# Mutations at the interface between a minibinder and a Meiothermus DUF86 protein

Target, a DUF86 domain-containing protein from Meiothermus: MRHPTPPNPHLQKRVYLEQMQEAARRVLRYTAGMKLADFAADLRTQDAVRHNLHRLGTMAAAMHPSLREELPELDWRSILDLPDLVSHLHFGIQDEILWDLIRRTLPYWLVVLEEALEQSV

Starting design, a 72-residue minibinder: MTFEELARKLSAHYLQIIHNYLQRRYGKLAANAGAPGNRERMVVVQREIDLSEQILAEKAAEAAYRRATGEN

Predicted structure:
């Protein structure tokens, strides 16, 4: 069995950041033009949002911590909490918390990701 | 996973968002306290508010301690 070639650290970092960027873009695209009431009534969009927020957090967790330290502008603590947040919001509070994240936080994270990926070129 | 377990695991940022939500939920329940089951729900929500406040204070104290000592 062949050992995998050690990945280029910058290439691996870029791959994870691109997956995080795509997950964030999908969430914002899926909820574009909605109000909270629209989101709260749309179980299909909620499922898609939950999935992509979970993926955002798991891609962040898969990065080596030293690579995350190279982009301190991103709120890694909050991002790394996403899988638990979306998996354990069975208390009936999820819609408002996810909506607050989408409206007040996720756009800023996306800007940081986009700038980081442009500068890595 | 219990509410307390989740609250202790989450960052202060998300726990603050949860606390703000619980305050609003309590207010809506109180405005309609006569509806069936709302008083019972208010008891649960109040416990979650109190617990969130306690845990947020603990996280703030831990952060202050780390600033004062953990930089060394």
């Amino acid at each position: 069995m062949r050992h995998p070639t050690p990945p280029n650290p910058h290439l691996q970092k870029r791959v994870y950041l691109e997956q995080m960027q795509e997950a964030a873009r999908r969430v914002l695209r899926y909820t574009a033009g909605m109000k909270l009431a629209d989101f709260a009534a749309d179980l299909r969009t909620q499922d898609a949002v939950r999935h992509n927020l979970h993926r955002l957090g798991t891609m962040a967790a898969a990065m080596h911590p030293s690579l995350r330290e190279e982009l301190p502008e991103l709120d890694w603590r909050s991002i790394l909490d996403l899988p638990d947040l979306v998996s354990h919001l069975h208390f009936g509070i999820q819609d408002e918390i996810l909506w607050d994240l989408i409206r007040r936080t996720l756009p800023y994270w996306l800007v940081v990701l986009e700038e980081a990926l442009e500068q890595s070129v | 996973m219990t509410f307390e377990e989740l609250a202790r695991k989450l960052s202060a940022h998300y726990l603050q968002i949860i606390h703000n939500y619980l305050q609003r939920r309590y207010g809506k329940l109180a405005a309609n306290a006569g509806a069936p089951g709302n008083r019972e729900r208010m008891v649960v929500v109040q416990r979650e508010i109190d617990l969130s406040e306690q845990i947020l204070a603990e996280k703030a104290a831990e952060a202050a301690y780390r600033r004062a000592t953990g930089e060394n």

The site was largely helical, with the target's hydrophobic Leu85, Ile93 and Ile97 lying among Ser78, His88 and the acidic Asp81, Asp84 and Glu96. The binder's first helix lay against target Asp84 and His88, the following loop met target Asp81, and its second helix ran from target Ser78 to Glu96.

All structures and effects on binding reported here were computed, and none was measured in an experiment. Each candidate was made from and compared with the parent, meaning the best design up to that point.

## M1K+R24Y

Binder Met1 rested against target His88, and binder Arg24, in the second helix, formed a salt bridge with target Glu96. With M1K+R24Y, predicted binding came out weaker than for the parent, which was kept. The candidate could not be placed reliably on the target. Losing the charge pair may have contributed, but the two mutations were not separated.

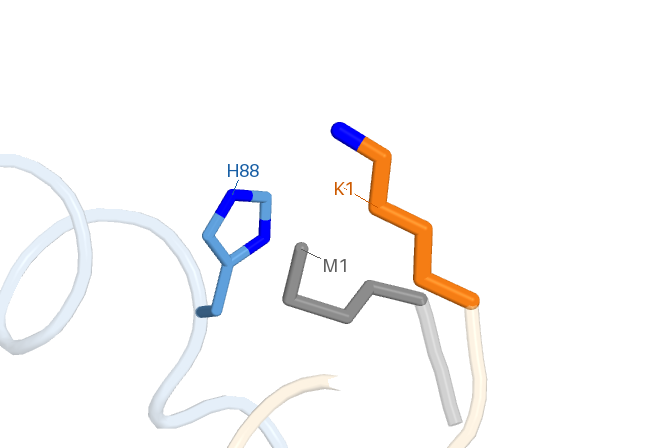
M1K beside target His88, overlaid on the parent's pose, with the old side chain gray, the new one orange and the target's residues blue. Here and below, any dashes link polar atoms that lie close in one sampled model; some don't hold up in repeat predictions, and the text doesn't count them.

## Y21V+R25E

In the binder's second helix, Tyr21 lay against target Ile93 and Glu96, while binder Arg25 had no lasting contact. In the calculations, Y21V+R25E appeared to boost binding greatly, and the candidate became the parent.

Val21 kept the tyrosine's partners and added target Ile97. Glu25 touched target Ile93, although it lay near the like charge of target Glu96. Elsewhere, binder Ser11 and His13 gained hydrogen bonds to target Ser78 and Thr105, respectively. Binder Leu22 replaced Ile18 against target Ile93, and binder Arg24 lost its salt bridge. The compact valine may have let the helix settle better, though neither mutation could be credited alone.

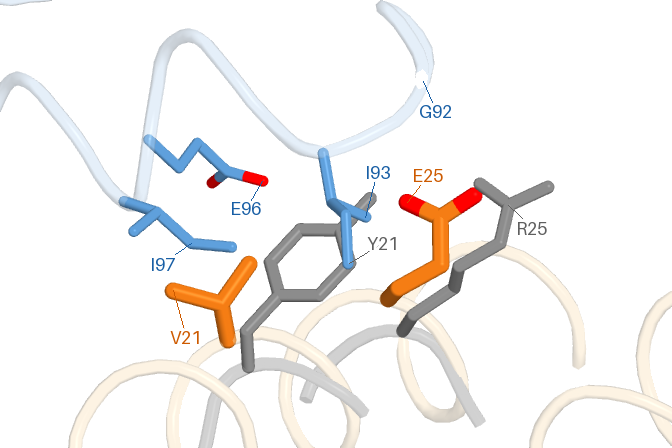
Y21V+R25E with target Gly92, Ile93, Glu96 and Ile97.

## I17P+E25P

Along the same helix, binder Ile17 contacted target Ile97 and Asp100, and binder Glu25 contacted target Ile93. I17P+E25P was evaluated for its effect on binding, and the prediction was neutral, so the parent stayed.

Pro17 only grazed target Ile97, while Pro25 still met target Ile93. Binder His13 moved from target Thr105 to Ser78, binder Ile18 reached target Leu89, and binder Arg24 took over from Lys28 in pairing with target Glu96. Proline usually disturbs helices, and these shifts may have offset that cost.

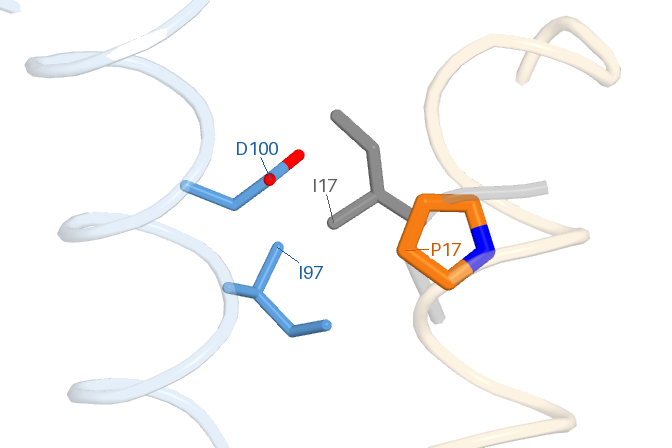
I17P with target Ile97 and Asp100.

## L6F+R41E

Leu6, in the binder's first helix, sat against target His88 and Leu89, and Arg41, in its third, brushed target Ile93. After L6F+R41E, the binder was predicted to bind far more loosely, and the pair was dropped. No dependable complex emerged. The larger ring may have fitted poorly, or the acidic site may have repelled the glutamate.

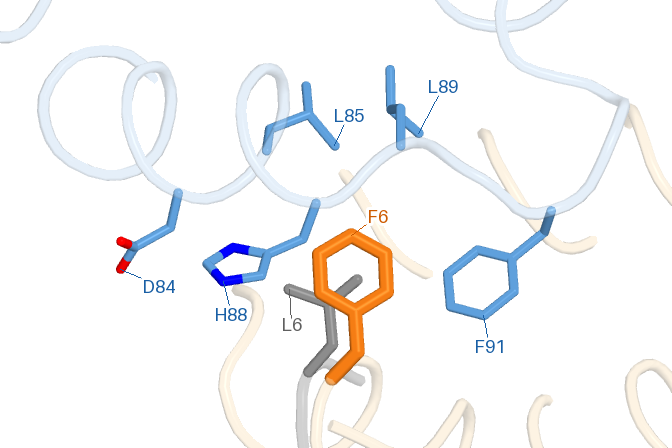
L6F, from L6F+R41E, with target Asp84, Leu85, His88, Leu89 and Phe91.

## L6F

This candidate changed only binder Leu6, the neighbor of target His88 and Leu89. The computed binding outcome for L6F, relative to the parent, was a loss, and leucine was retained.

Phe6 kept both neighbors and added target Leu85 and Phe91. However, binder Leu10 lost contact with target Asp81, and binder Ser11 lost its hydrogen bond to target Ser78, suggesting that the ring displaced the adjoining loop. The steeper loss for L6F+R41E implied that R41E had carried a cost of its own.

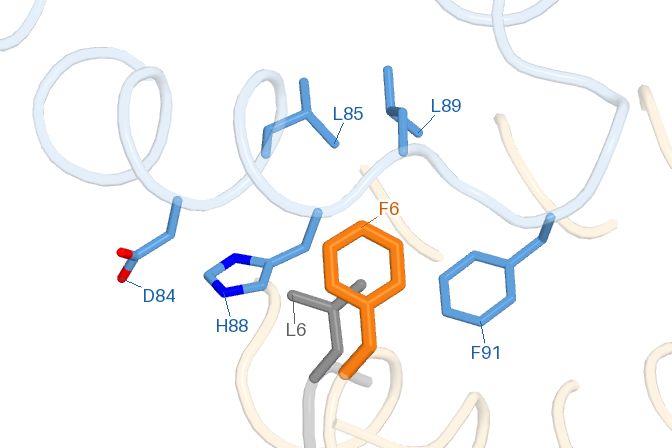
L6F alone with target Asp84, Leu85, His88, Leu89 and Phe91.

## L10H+S11R

In the binder's loop, Leu10 leaned on target Asp81 and Leu85. Binder Ser11 touched target Arg77 and hydrogen-bonded to target Ser78 and, through its backbone, to target Asp81. As modelled, L10H+S11R strongly destabilized the complex and was not kept. The binder's position was left uncertain. A more polar residue against target Leu85, or a long positive side chain beside target Arg77, could have been responsible.

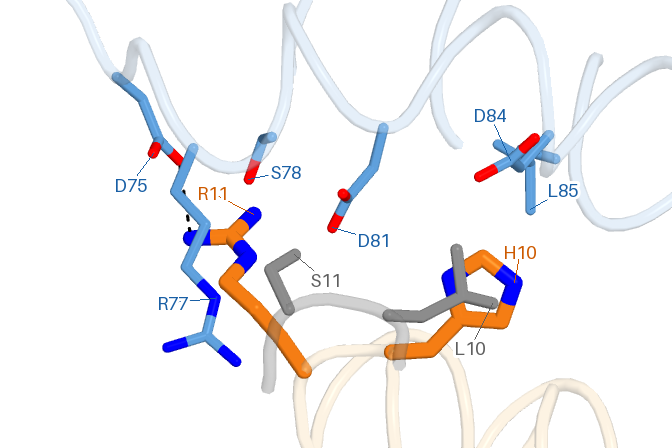
L10H+S11R with target Asp75, Arg77, Ser78, Asp81, Asp84 and Leu85.

## L6S+I18L

Binder Leu6 met target His88 and Leu89, and binder Ile18, in the second helix, met target Ile97. With L6S+I18L, computed binding came out much weaker than for the parent, which was retained. There was no trustworthy pose to inspect. Serine probably gave up the leucine's hydrophobic packing, although the altered branching at position 18 could also have mattered.

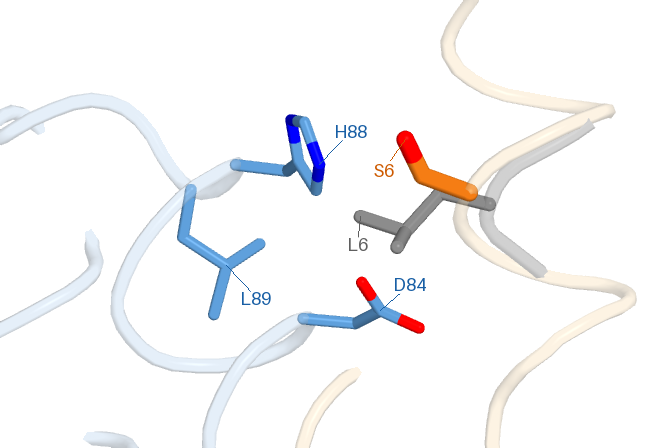
L6S overlaid on the parent's pose, with target Asp84, His88 and Leu89.

## K9V+K28H

Lys9, in the binder's first helix, formed a salt bridge with target Asp84, as did Lys28, in its second, with target Glu96. According to the predictions, K9V+K28H appeared to compromise binding, and both lysines stayed. Val9 made only a backbone hydrogen bond to target Arg77, and His28 found no stable partner. Removing positive charge opposite the target's acids was the likely cause.

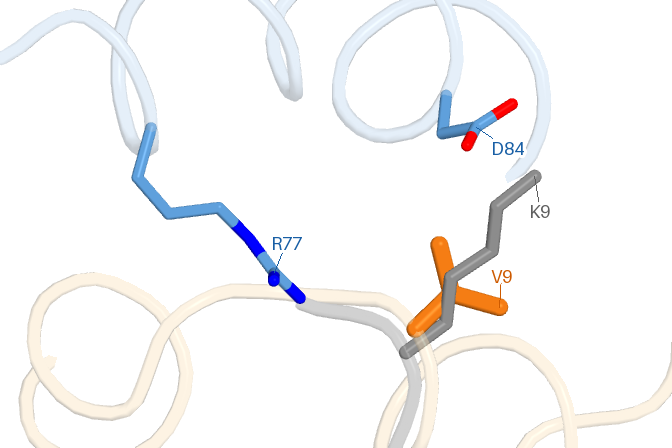
K9V with target Arg77 and Asp84.

## I17M+K28Y

Binder Ile17 lay against target Ile97 and Asp100, while binder Lys28 paired with target Glu96. When I17M+K28Y was evaluated, the predicted effect on binding was neutral, and the parent was unchanged.

Met17 kept the isoleucine's partners, and Tyr28 made no persistent contact. The binder lost its hydrogen bonds to target Ser78 and Thr105, and its Leu10 left target Leu85. In possible compensation, binder Arg24 paired with target Glu96 and binder Ile18 reached target Leu89.

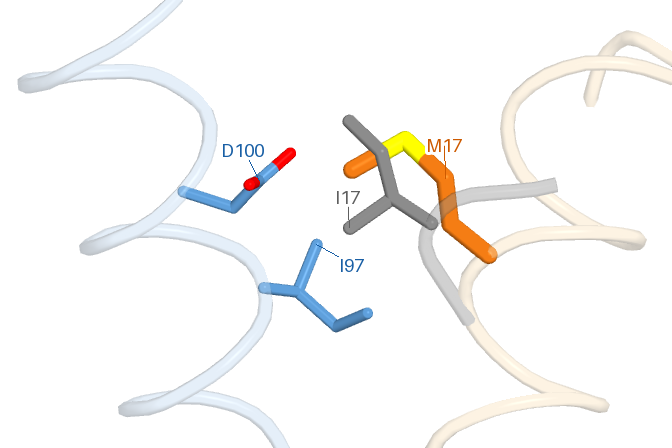
I17M with target Ile97 and Asp100.

## Y14N

Tyr14, early in the binder's second helix, contacted target Ser78, Asp81, Leu82 and Leu85 and hydrogen-bonded to the backbone of that serine. After Y14N, the binder was expected to bind much more tightly, and this candidate became the parent.

Asn14 preserved the interactions with target Ser78 and hydrogen-bonded to target Asp81. Binder Ser11 gained packing against target Ser78 and a further hydrogen bond to target Asp81. Binder Phe3 reached target His90, while binder Ile17 left target Asp100. The tyrosine may have been too bulky for the neighboring loop to seat closely.

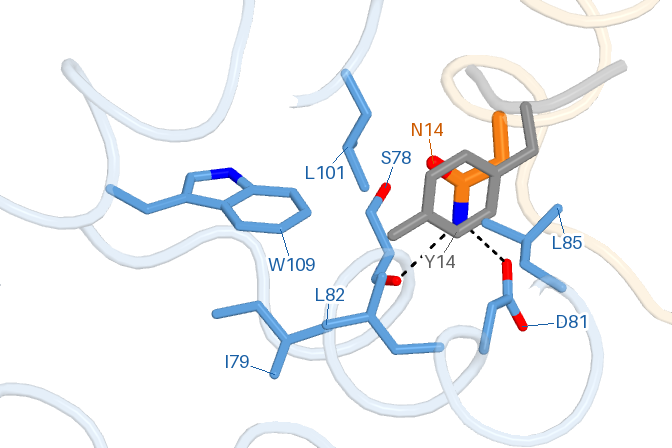
Y14N with nearby target residues, including Ser78, Asp81, Leu82 and Leu85.

## N14L+K28R

Binder Asn14 hydrogen-bonded to target Ser78 and Asp81, and binder Lys28 still paired with target Glu96. Against the new parent, the predicted binding outcome for N14L+K28R was a gain, and both mutations were carried forward.

Leu14 gave up the hydrogen bonds but nestled against target Ser78, Asp81 and Leu85, and Arg28 maintained the salt bridge. Target Asp81 gained a salt bridge with binder Lys9 and lost its added hydrogen bond with binder Ser11. Leucine plausibly restored hydrophobic contact without the bulk of tyrosine, but its share could not be separated from that of K28R.

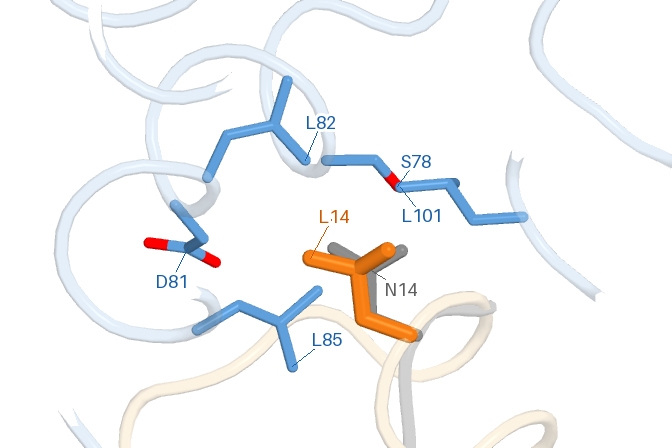
N14L with target Ser78, Asp81, Leu82, Leu85 and Leu101.

## S11E

Binder Ser11 sat against target Arg77 and Ser78, hydrogen-bonding to the latter and, through its backbone, to target Asp81. The modelled outcome of S11E was a much less stable complex, and serine was kept. The candidate had no well-defined placement. Glutamate was probably too long for the serine's role, and would have brought negative charge close to target Asp81.

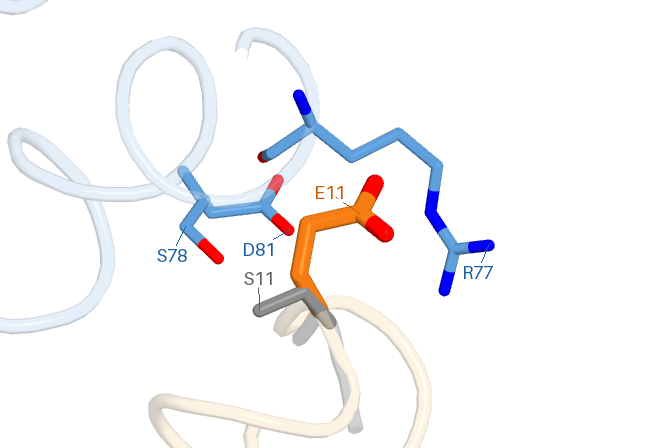
S11E overlaid on the parent's pose, with target Arg77, Ser78 and Asp81.

## L14S+R24L

Binder Leu14 contacted target Ser78, Asp81 and Leu85, and in this parent binder Arg24 formed salt bridges with target Glu96 and Asp100. With L14S+R24L, predicted binding came out far weaker, and the pair was discarded.

Ser14 touched and hydrogen-bonded to target Asp81 alone, and Leu24 had no steady partner. Among other shifts, binder Lys9 lost its bridge to target Asp81, and binder Ile18 left target Leu85. Reduced packing and lost charge pairs could each have contributed.

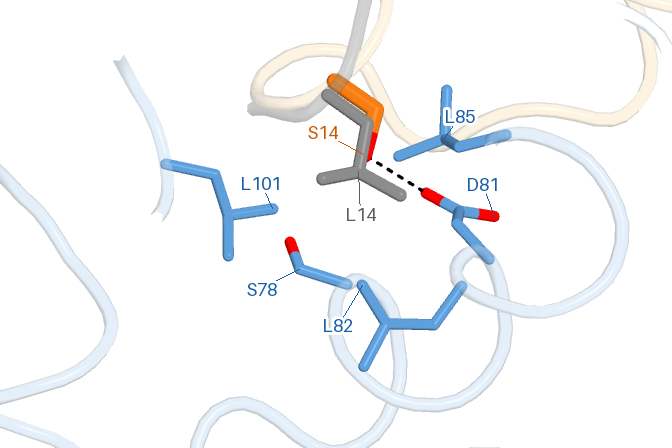
L14S with target Ser78, Asp81, Leu82, Leu85 and Leu101.

## V21K

Binder Val21 was tucked against target Ile93, Glu96 and Ile97. In the calculations, V21K appeared to compromise binding, so valine remained. Lys21 formed a salt bridge with target Asp100 but no longer touched target Ile93. Binder Arg24 lost its bridges to target Glu96 and Asp100, and binder Ile17 moved from target Leu101 to Asp100. The lysine seemed to sacrifice hydrophobic fit while competing with the nearby arginine.

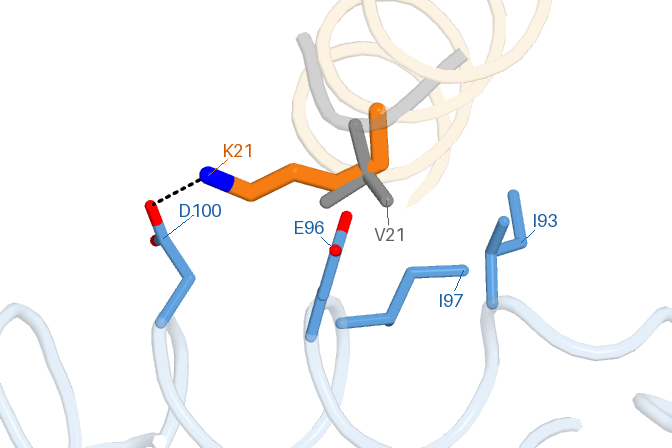
V21K with target Ile93, Glu96, Ile97 and Asp100.

## K9R+H13L

Binder Lys9 paired with target Asp81 and Asp84, and binder His13, in the second helix, touched and hydrogen-bonded to target Thr105. K9R+H13L was evaluated as neutral for predicted binding and was not adopted. Arg9 kept the bridge to target Asp84 only, adding a backbone hydrogen bond to target Arg77, and Leu13 still touched target Thr105. Retaining the charge and the packing may have been sufficient.

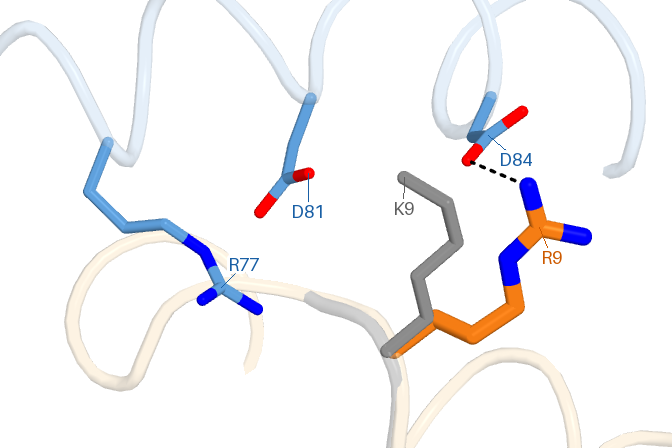
K9R with target Arg77, Asp81 and Asp84.

## S11E+I17R

Binder Ser11 engaged target Arg77, Ser78 and Asp81, while binder Ile17 rested on target Ile97 and Leu101. After S11E+I17R, the binder was predicted to bind much more loosely, and the parent stood.

Glu11 formed a salt bridge with target Arg77 and kept its backbone hydrogen bond, but it lost target Ser78 and lay near the like charge of target Asp81. Arg17 traded hydrophobic packing for a salt bridge with target Asp100 and a hydrogen bond to target Thr105, which binder His13 no longer touched. Because S11E alone had caused a large predicted loss, the effect of I17R remained unclear.

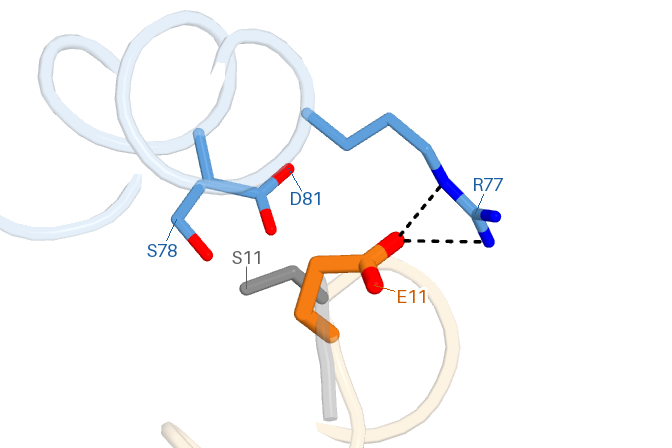
S11E, from S11E+I17R, with target Arg77, Ser78 and Asp81.

## F3P+I18V

Phe3, early in the binder's first helix, touched target His90, and binder Ile18 contacted target Leu85 and Ile97. The computed binding outcome for F3P+I18V was about even with the parent, which was kept. Pro3 made no consistent contact, and Val18 retained only target Ile97, suggesting that the lost contacts had contributed little.

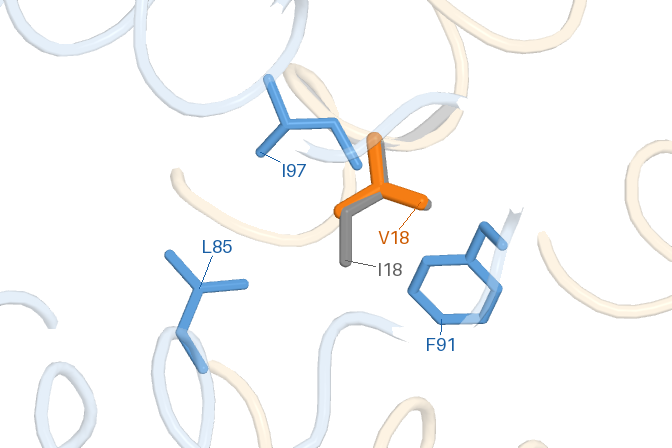
I18V with target Leu85, Phe91 and Ile97.

## The design with Y14L+Y21V+R25E+K28R

The best design of the series had this sequence: MTFEELARKLSAHLLQIIHNVLQREYGRLAANAGAPGNRERMVVVQREIDLSEQILAEKAAEAAYRRATGEN

It was predicted to bind far better than the starting design, and its interface was modelled with confidence.

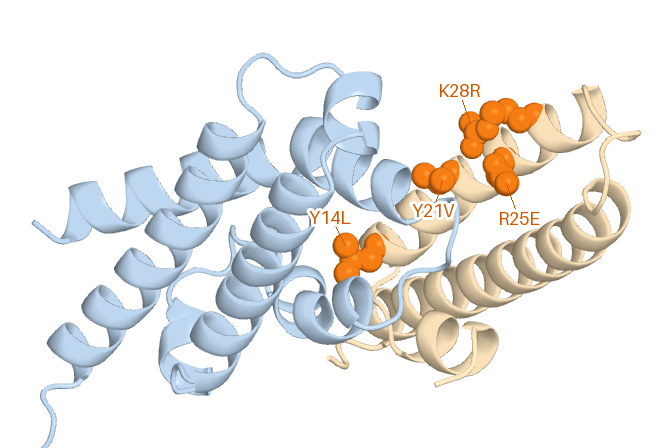
The whole final complex, with the target pale blue, the binder pale orange and the side chains that differ from the start as orange spheres.

The predictions favored compact hydrophobic side chains along the target's Leu85, His88, Ile93 and Ile97, supplied by binder Leu6, Leu10, Leu14, Ile17, Ile18, Val21 and Leu22. At binder position 14, medium size seemed to matter more than polarity, since designs with asparagine or leucine outranked those with tyrosine. At binder position 11 they favored a small hydrogen-bonding serine beside target Ser78 and Asp81. They also favored positive charge opposite the target's acids, with binder Lys9 facing target Asp81 and Asp84, binder Arg24 facing target Glu96 and Asp100, and binder Arg28 facing target Glu96. Binder positions 3, 13, 17, 18, 25 and 28 tolerated some substitutions, though only paired mutations tested them.

The predictions disfavored aromatic bulk at binder positions 6 and 14, and possibly 21, as well as glutamate at 11, lysine at 21 and probably glutamate at 41. Pairs that shrank position 6 or 14 to serine, or removed the charge at 9 or 24, also fared poorly. Extra packing or a new salt bridge did not improve predicted binding when it came at the expense of the loop's hold on target Ser78 and Asp81.